# Design review: an antibody Fv against a bacterial YCII-related domain

The surface this binder covered was mainly the exposed face of one helix in a bacterial YCII-related domain-containing protein, together with the start of the following loop. Alanines and leucines made up much of that face, with an arginine toward one end and a glutamate and a lysine at the other.

Target sequence: MKYAAVIEYLQDAEVVNAHRPAHRAYLAGLLAEGKLAASGPFVDGFGALIVYEADSLEAAEALIQNDPFKAAGVFLRWTVREWKVVISSPTAMTVA

Starting Fv: VH: EVQLVQSGAEVKKPGSSVKVSCKASGGTFRESLISWVRQAPGQGLEWMGGILPILDVTNYAQKFQGRVTITADESTSTAYMELSSLRSEDTAVYYCARMDVMSTNSSVSWGQGTLVTVSS VL: NFMLTQPHSVSESPGKTVTISCTRSSGSIGDSNVYWYQQRPGSAPTTVIYRNNNRPSGVPDRFSGSIDSSSNSASLTISGLKTEDEADYYCQSWELGSISEVFGGGTKLTVL

This is the structural model for those sequences.
């Protein structure tokens, strides 16, 4: 099941950038395990969309809580909702 | 089919360094988790570290931290593993392995192996 | 942070079925994917099972993978054993939330 998390970051670019390497390492592990469907920061640099692959809302919340950005205080607030993928375009979602 | 071609066998003296290359065929290199695994004579498989270029992530087994450096060159689709301060216990076959983390078919492909012999 | 324990060796006759276990020392076996590799003498490993129970193209359907939460273990099952199945077999899994890999010690399969 897919869970879409819209996340707001601490508005301190220095702190966000300092912890980004640990956050990326965590996401790499999720990606290797098939637990990450999509991720990326918003262009303003102070939030992200993360789509998890998880078995429940509780499992998806645990993935957020275990993220190094959570421990570092970068994740200020978020909403998590189960997402039914009806339309997906792989070519429009190409990572540059 | 994805192919991984590694550099040739090397004979090294204790205290020196070795750099093994792993060239991937295919257009998905940046989406590949490249792992380095060694096998000493008569021994099992031992993970050394890995790199995932799309996220700029590199990680090492604690045993090799400080002696191993893993890098990737996306322009040549080539990963490298460099092991420094070599000792006789580092005599092994060194393998690279590749998993495409963005594919539904996430099987692992293995390179042919590179024999590194450390002797005085 | 954990170990994967395999039997050192197993043997069985052609045409029979063998199961190779892979027991995880801490954390749940079900929390991370398990991979199985076959290595013939003098050759590089090849993948026979990925993500617990999937076969790569070209791997016969007599190879299967399974997870048992109650024993905290994974298993590779090979039915209809052939002499070409004689090899070393390794299980591999991941530390949660990282790209760190753990290999089992390997199992020598003899087909007698």
């Amino acid at each position: 099941m897919k869970y879409a998390a819209v996340i707001e970051y601490l508005q301190d670019a220095e702190v966000v950038n300092a912890h980004r390497p640990a956050h990326r390492a965590y996401l790499a592990g999720l990606l290797a395990e098939g637990k990450l469907a999509a991720s990326g920061p918003f262009v303003d640099g102070f939030g992200a969309l993360i789509v998890y692959e998880a078995d429940s809302l509780e499992a998806a919340e645990a993935l957020i809580q275990n993220d190094p950005f959570k421990a570092a205080g970068v994740f200020l607030r978020w909403t998590v909702r189960e997402w039914k993928v009806v339309i997906s375009s792989p070519t429009a979602m190409t990572v540059a | 089919e994805v192919q991984l071609v590694q550099s040739g066998a090397e004979v090294k003296k204790p205290g020196s360094s070795v750099k093994v290359s792993c060239k991937a065929s295919g257009g998905t290199f940046r989406e590949s988790l490249i792992s380095w695994v060694r096998q000493a004579p008569g021994q099992g498989l031992e993970w050394m570290g890995g790199i995932l270029p799309i996220l700029d992530v590199t990680n090492y087994a604690q045993k090799f931290q400080g002696r191993v450096t893993i890098t990737a060159d996306e322009s040549t689709s080539t990963a490298y593993m460099e092991l420094s301060s070599l000792r006789s216990e580092d005599t092994a076959v060194y393998y690279c392995a590749r998993m495409d983390v963005m594919s539904t078919n996430s099987s692992v492909s293995w390179g042919q192996g590179t024999l590194v012999t450390v002797s005085s | 942070n954990f170990m994967l324990t395999q039997p050192h060796s197993v043997s069985e006759s052609p045409g029979k079925t063998v199961t190779i276990s892979c027991t995880r020392s801490s954390g749940s076996i079900g929390d991370s994917n398990v991979y199985w590799y076959q290595q013939r003498p003098g050759s590089a490993p090849t993948t026979v099972i990925y993500r617990n129970n999937n076969r790569p193209s070209g791997v016969p359907d007599r190879f299967s993978g399974s997870i048992d939460s109650s024993s905290n273990s994974a298993s590779l099952t090979i039915s209809g054993l052939k002499t070409e199945d004689e090899a070393d077999y390794y299980c591999q899994s991941w530390e949660l939330g990282s790209i760190s890999e753990v290999f089992g010690g390997g199992t020598k399969l003899t087909v007698l």

All structures and outcomes here were computed, and nothing was measured in a lab. Binder residues carry H: for the heavy chain or L: for the light chain, and target residues have no prefix. Numbering is sequential along each chain and follows no antibody scheme.

In the starting model, H:L52, H:L55, H:V57 and L:I99 gathered around A28. In CDR-H3, H:V101 and H:M102 lay against L31, and H:M99 against A32. L:N33 and L:W94 met E33, while L:D31 made a backbone hydrogen bond to K35. Each variant was built on and compared with the baseline, meaning the best design up to that point.

## CDR-H2 at the middle of the helix

For H:L52W + L:G97R, predicted binding was far lower. H:L52 had rested on A28, while L:G97 in CDR-L3 had only grazed A25, Y26 and G29. The variant could not be placed reliably on the target. Tryptophan may have been too bulky for the space over A28, but its effect could not be separated from the arginine's.

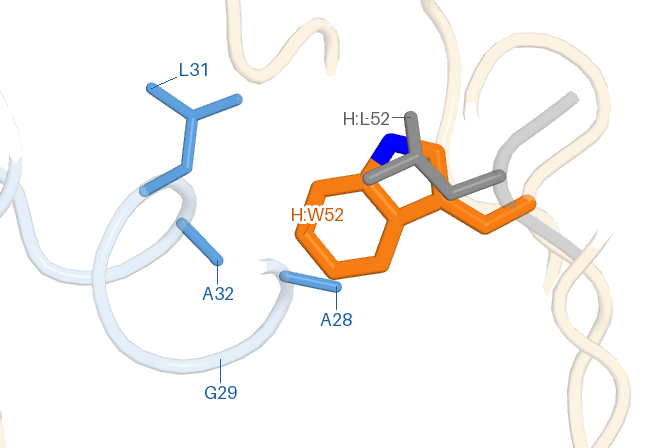
H:L52W is shown near A28, G29, L31 and A32, with the old side chain gray, the new one orange and target residues blue. Dashes in these pictures mark polar contacts in a single prediction; some don't hold up in repeat predictions, and the text doesn't count them.

H:L52Y + H:L55Y left the modelled binder much less sticky toward the target. Both leucines had contacted A28, and H:L55 had also touched L27 and made a backbone hydrogen bond to R24. Again no dependable pose emerged, which suggested that this patch had little room for aromatic rings. The starting design remained the baseline.

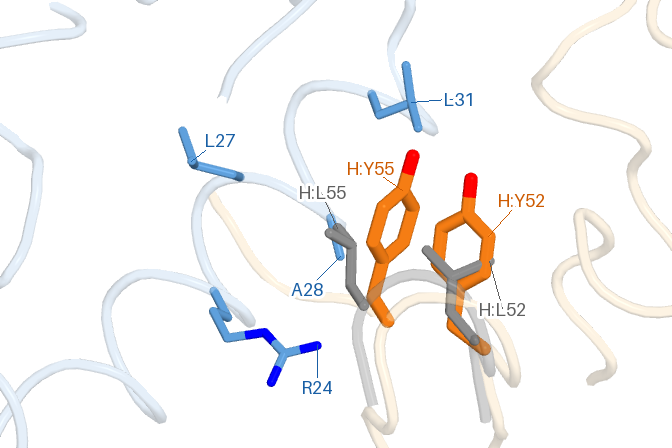
H:L52Y + H:L55Y is shown with R24, L27, A28 and L31.

## The CDR3 loops and the periphery

Applied to the starting design, H:M99L + L:G97Y was predicted to benefit binding. Where glycine had skimmed the helix, L:Y97 lay against Y26 and L30 and reached L63 and N66 on another helix. L:W94 also gained contact with A32 and a hydrogen bond to E33, whereas H:L99 touched A32 more lightly than methionine had. The ring plausibly covered unused hydrophobic surface, although this pair alone could not assign the credit. Both substitutions entered the baseline.

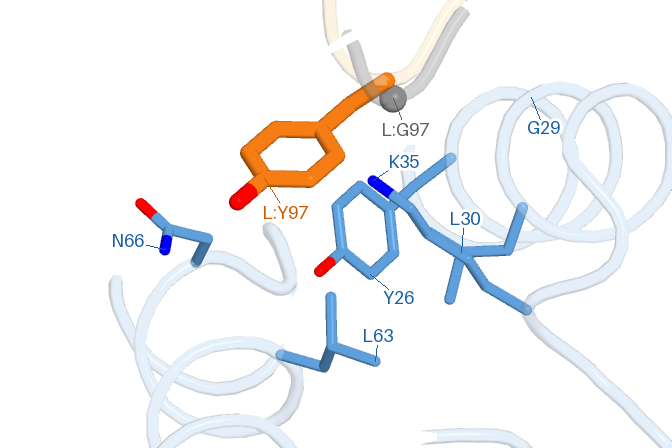
L:G97Y is shown with Y26, G29, L30, K35, L63 and N66.

The H:T28I + L:E101A variant was expected to bind about as well as the baseline. Neither position, in CDR-H1 and CDR-L3 respectively, held a lasting target contact before or after. L:W94 lost its contact with A32 at no evident cost. The pair was not kept.

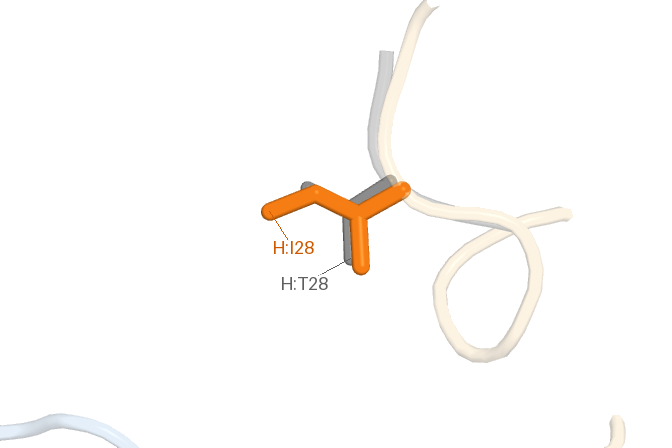
H:T28I is shown, with no target residue near enough to draw.

For L:W94L + L:I99E, computed binding fell sharply. These CDR-L3 substitutions removed a ring that had covered A32 and hydrogen-bonded to E33, along with an isoleucine seated on A28. No trustworthy pose remained. Losing the ring, or putting a charge into the nonpolar cluster at A28, could each have been responsible.

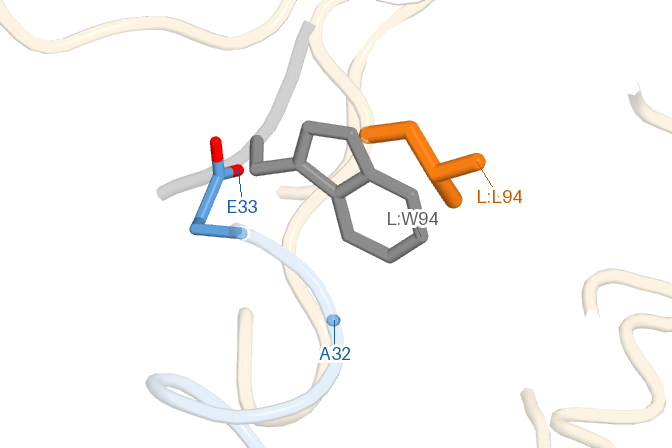
L:W94L is laid onto the earlier design's pose, beside A32 and E33.

## The light-chain side of the interface

L:S32N + L:Y97E made the binder far less sticky in the prediction. L:N32 in CDR-L1 pressed closer to E33 than serine had, but L:E97 kept only Y26 among the tyrosine's partners. Hydrogen bonds from L:N33 and L:W94 to E33 disappeared and H:L55 lost contact with L31, although H:V101 gained A32. A carboxylate was probably a poor match for L30 and L63.

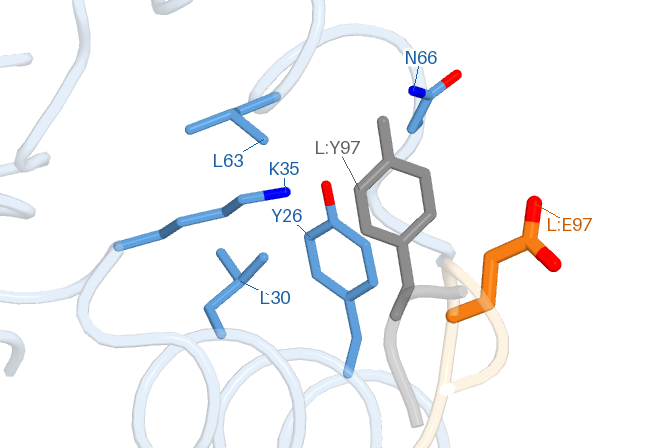
L:Y97E is shown with Y26, L30, K35, L63 and N66.

Applied to the same baseline, L:S32N + L:Y97G was predicted to be strongly detrimental. L:N32 again settled against E33, and L:N33 again lost a hydrogen bond to it. Glycine merely brushed A25 and Y26, giving up L30, L63 and N66. The asparagine's closer contact evidently did not make up for the missing ring, and its own effect remained unknown.

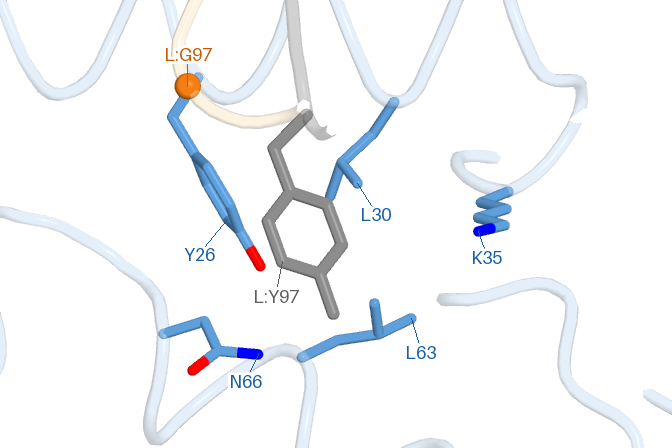
L:Y97G is shown with Y26, L30, K35, L63 and N66.

The L:N54K variant bound about the same in the model and was not adopted. This CDR-L2 position had no stable contact with either side chain. Elsewhere, H:L55 lost its backbone hydrogen bond to R24, and L:W94 lost its A32 contact and its hydrogen bond to E33. Those interactions could apparently lapse with little consequence.

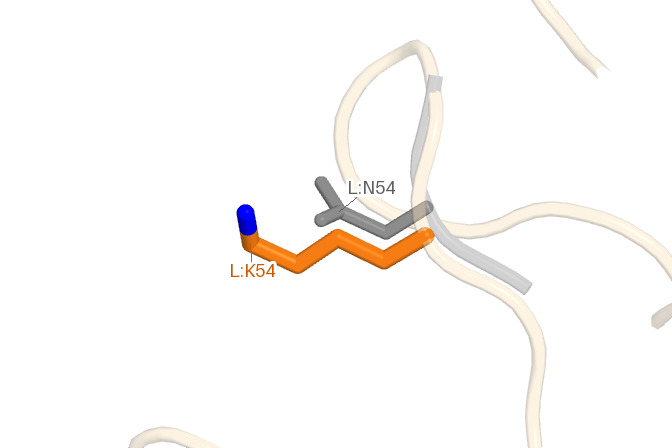
L:N54K is shown, with no target residue within drawing distance.

For L:N33E, predicted binding was far lower. The asparagine in CDR-L1 had hydrogen-bonded to both the side chain and the backbone of the target's E33. Glutamate retained a backbone hydrogen bond but set its negative charge close to the target's, and H:L55 lost contact with L31. Exchanging a hydrogen-bond donor for a repelling charge was the likely cause.

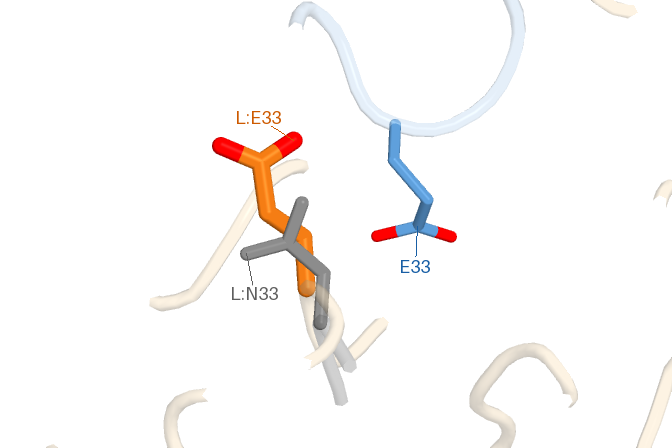
L:N33E is shown beside the target's E33.

L:Y97G alone rendered the modelled binder much less sticky. Firm contact with Y26, L30, L63 and N66 gave way to glancing contact with A25, Y26, G29 and L30. L:N33 and L:W94 lost hydrogen bonds to E33 and H:L55 lost L31, while H:I54 picked up V95. Because H:M99L stayed in place, this reversal isolated the tyrosine's value. Its ring may also have steadied the neighbouring contacts.

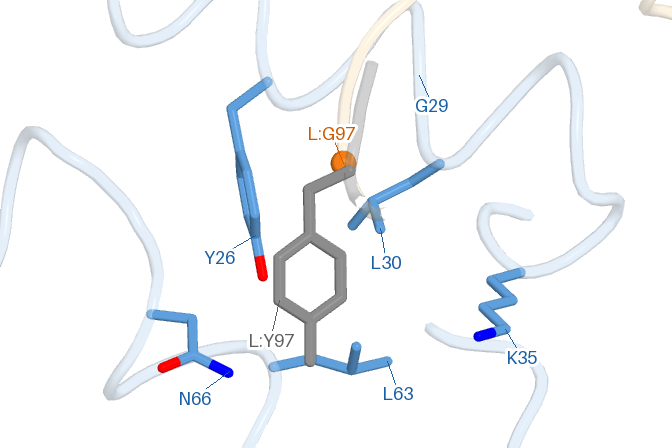
L:Y97G is shown with Y26, G29, L30, K35, L63 and N66.

## CDR-L3 at the end of the helix

Applied to the baseline, L:W94R was predicted to improve binding. Arginine preserved the tryptophan's contacts with A32 and E33 and replaced its hydrogen bond to E33 with a salt bridge. The long aliphatic stem presumably did the ring's packing work, while the positive tip complemented the glutamate. L:W94R joined H:M99L and L:G97Y in the baseline.

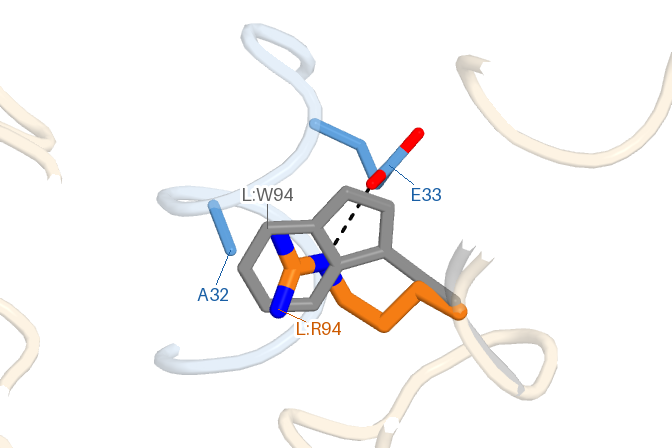
L:W94R is shown with A32 and E33.

The L:R94Y variant was expected to bind worse than this new baseline. Tyrosine still lay against E33 but gave up A32 and the salt bridge, and L:N33 lost a hydrogen bond to E33. A new hydrogen bond from H:R30 to the backbone of A96 did not offset this. The result was consistent with a preference for positive charge at L:94.

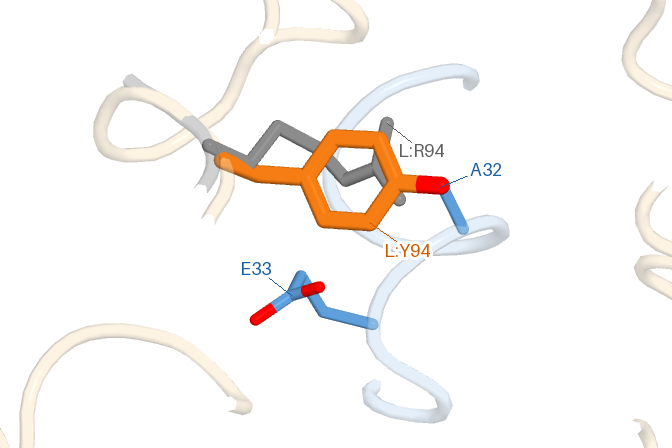
L:R94Y is shown with A32 and E33.

## Both flanks of the helix

For H:R30F + H:V101M, computed binding was much lower. H:30 in CDR-H1 only grazed V95 as either residue, while H:M101 kept the valine's contact with L31 and added A32. The contacts did not explain the loss, and neither substitution was tested alone.

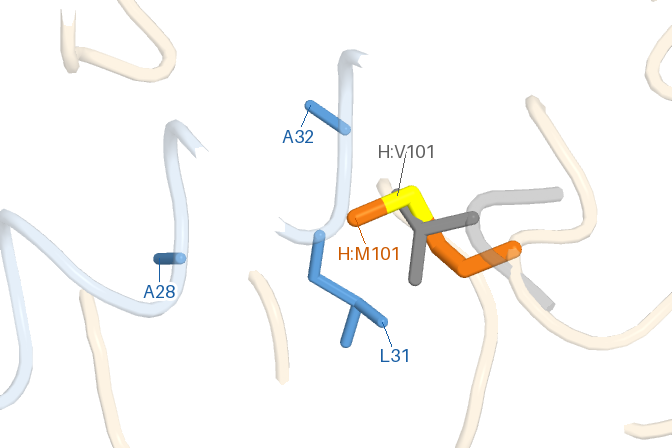
H:V101M is shown with A28, L31 and A32.

L:S98N left the binder far less sticky in the prediction. The CDR-L3 serine had lightly touched G29, and asparagine made similarly faint contact with A25 and G29. The adjacent L:Y97 lost L63, while H:V101 gained A32. The larger side chain may have nudged the loop and partly unseated the tyrosine.

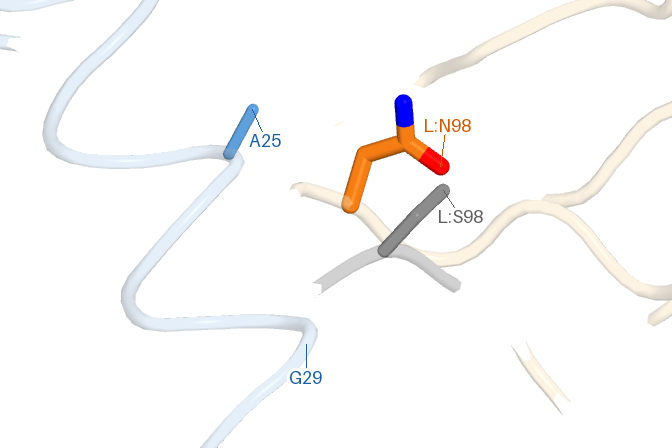
L:S98N is shown with A25 and G29.

Applied to the baseline, L:S32H was predicted to be detrimental. Histidine, like serine, hardly reached E33, but the neighbouring L:N33 lost a hydrogen bond to that glutamate. The ring therefore seemed to disturb CDR-L1 without adding a useful contact of its own.

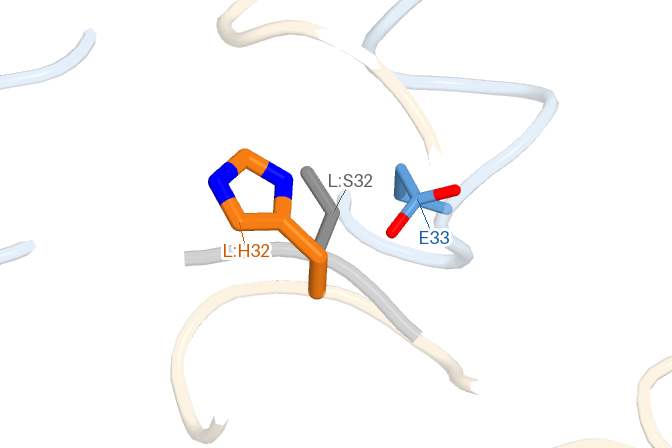
L:S32H is shown with E33.

The L:I99L variant bound worse in the model. Both isomers sat against A28, so the contacts offered no explanation. Isoleucine branches closer to the backbone, which may have suited the local fit or the shape of CDR-L3.

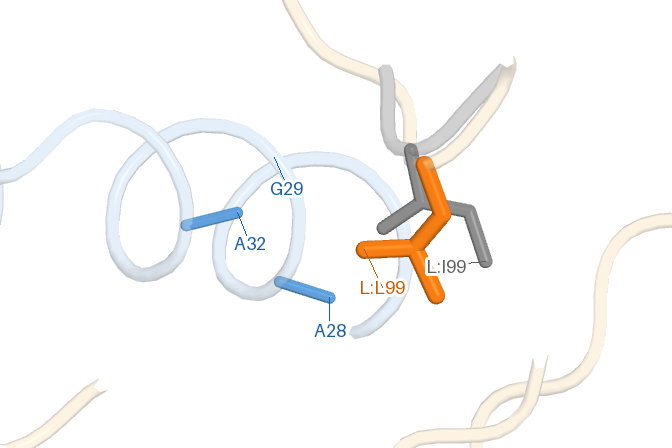
L:I99L is shown with A28, G29 and A32.

For L:R94H + L:S98A, predicted binding dropped steeply. Histidine hydrogen-bonded to E33 but lost the arginine's salt bridge and its packing against A32 and E33. L:A98 skimmed G29 as serine had, and H:V101 gained A32. A shorter, mostly neutral residue at L:94 was a plausible cause, though a cost from the alanine could not be excluded.

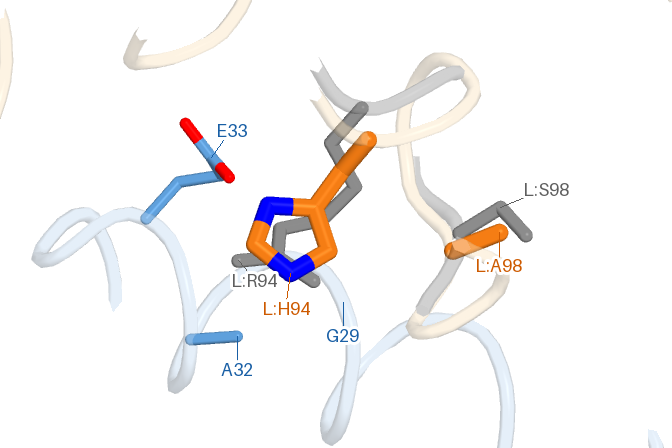
L:R94H + L:S98A is shown with G29, A32 and E33.

## The interface as a whole

The best design overall carried H:M99L + L:W94R + L:G97Y. It was predicted to bind far better than the starting Fv, with a confidently modelled interface in which L:Y97 also hydrogen-bonded to N66.

Final Fv: VH: EVQLVQSGAEVKKPGSSVKVSCKASGGTFRESLISWVRQAPGQGLEWMGGILPILDVTNYAQKFQGRVTITADESTSTAYMELSSLRSEDTAVYYCARLDVMSTNSSVSWGQGTLVTVSS VL: NFMLTQPHSVSESPGKTVTISCTRSSGSIGDSNVYWYQQRPGSAPTTVIYRNNNRPSGVPDRFSGSIDSSSNSASLTISGLKTEDEADYYCQSRELYSISEVFGGGTKLTVL

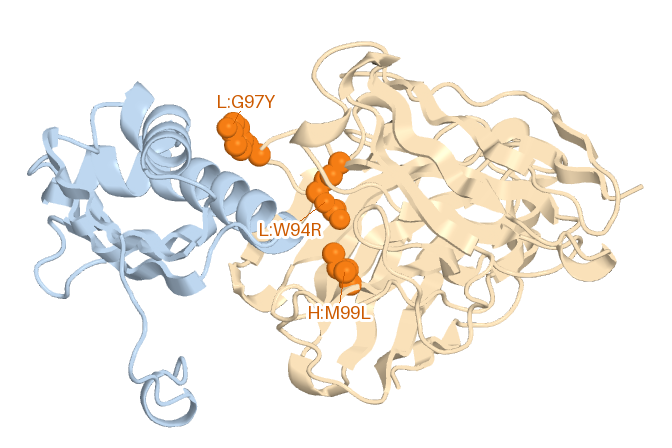
The whole final complex is shown with the target pale blue, the binder pale orange and the side chains that differ from the start as orange spheres.

The predictions favored tyrosine at L:97, spanning Y26, L30, L63 and N66, where glycine was far poorer. At E33 they favored a positive charge and a neutral hydrogen-bond donor: arginine at L:94 outperformed tryptophan and tyrosine, and asparagine at L:33 far outperformed glutamate. Nearby, L:D31 kept its backbone hydrogen bond to K35.

Along the nonpolar face, the favored design kept aliphatic side chains, with H:L52, H:L55, H:V57 and L:I99 around A28, and H:V101 and H:M102 on L31. Even leucine was a poorer choice than isoleucine at L:99. H:M99L was carried along without any demonstrated benefit of its own.

The predictions argued against an acid beside E33 and against enlarging the serines at L:32 and L:98, each of which adjoined an important contact residue. Aromatics at H:52 and H:55, methionine at H:101 and glutamate at L:97 or L:99 also looked unfavorable, although that evidence came only from paired substitutions.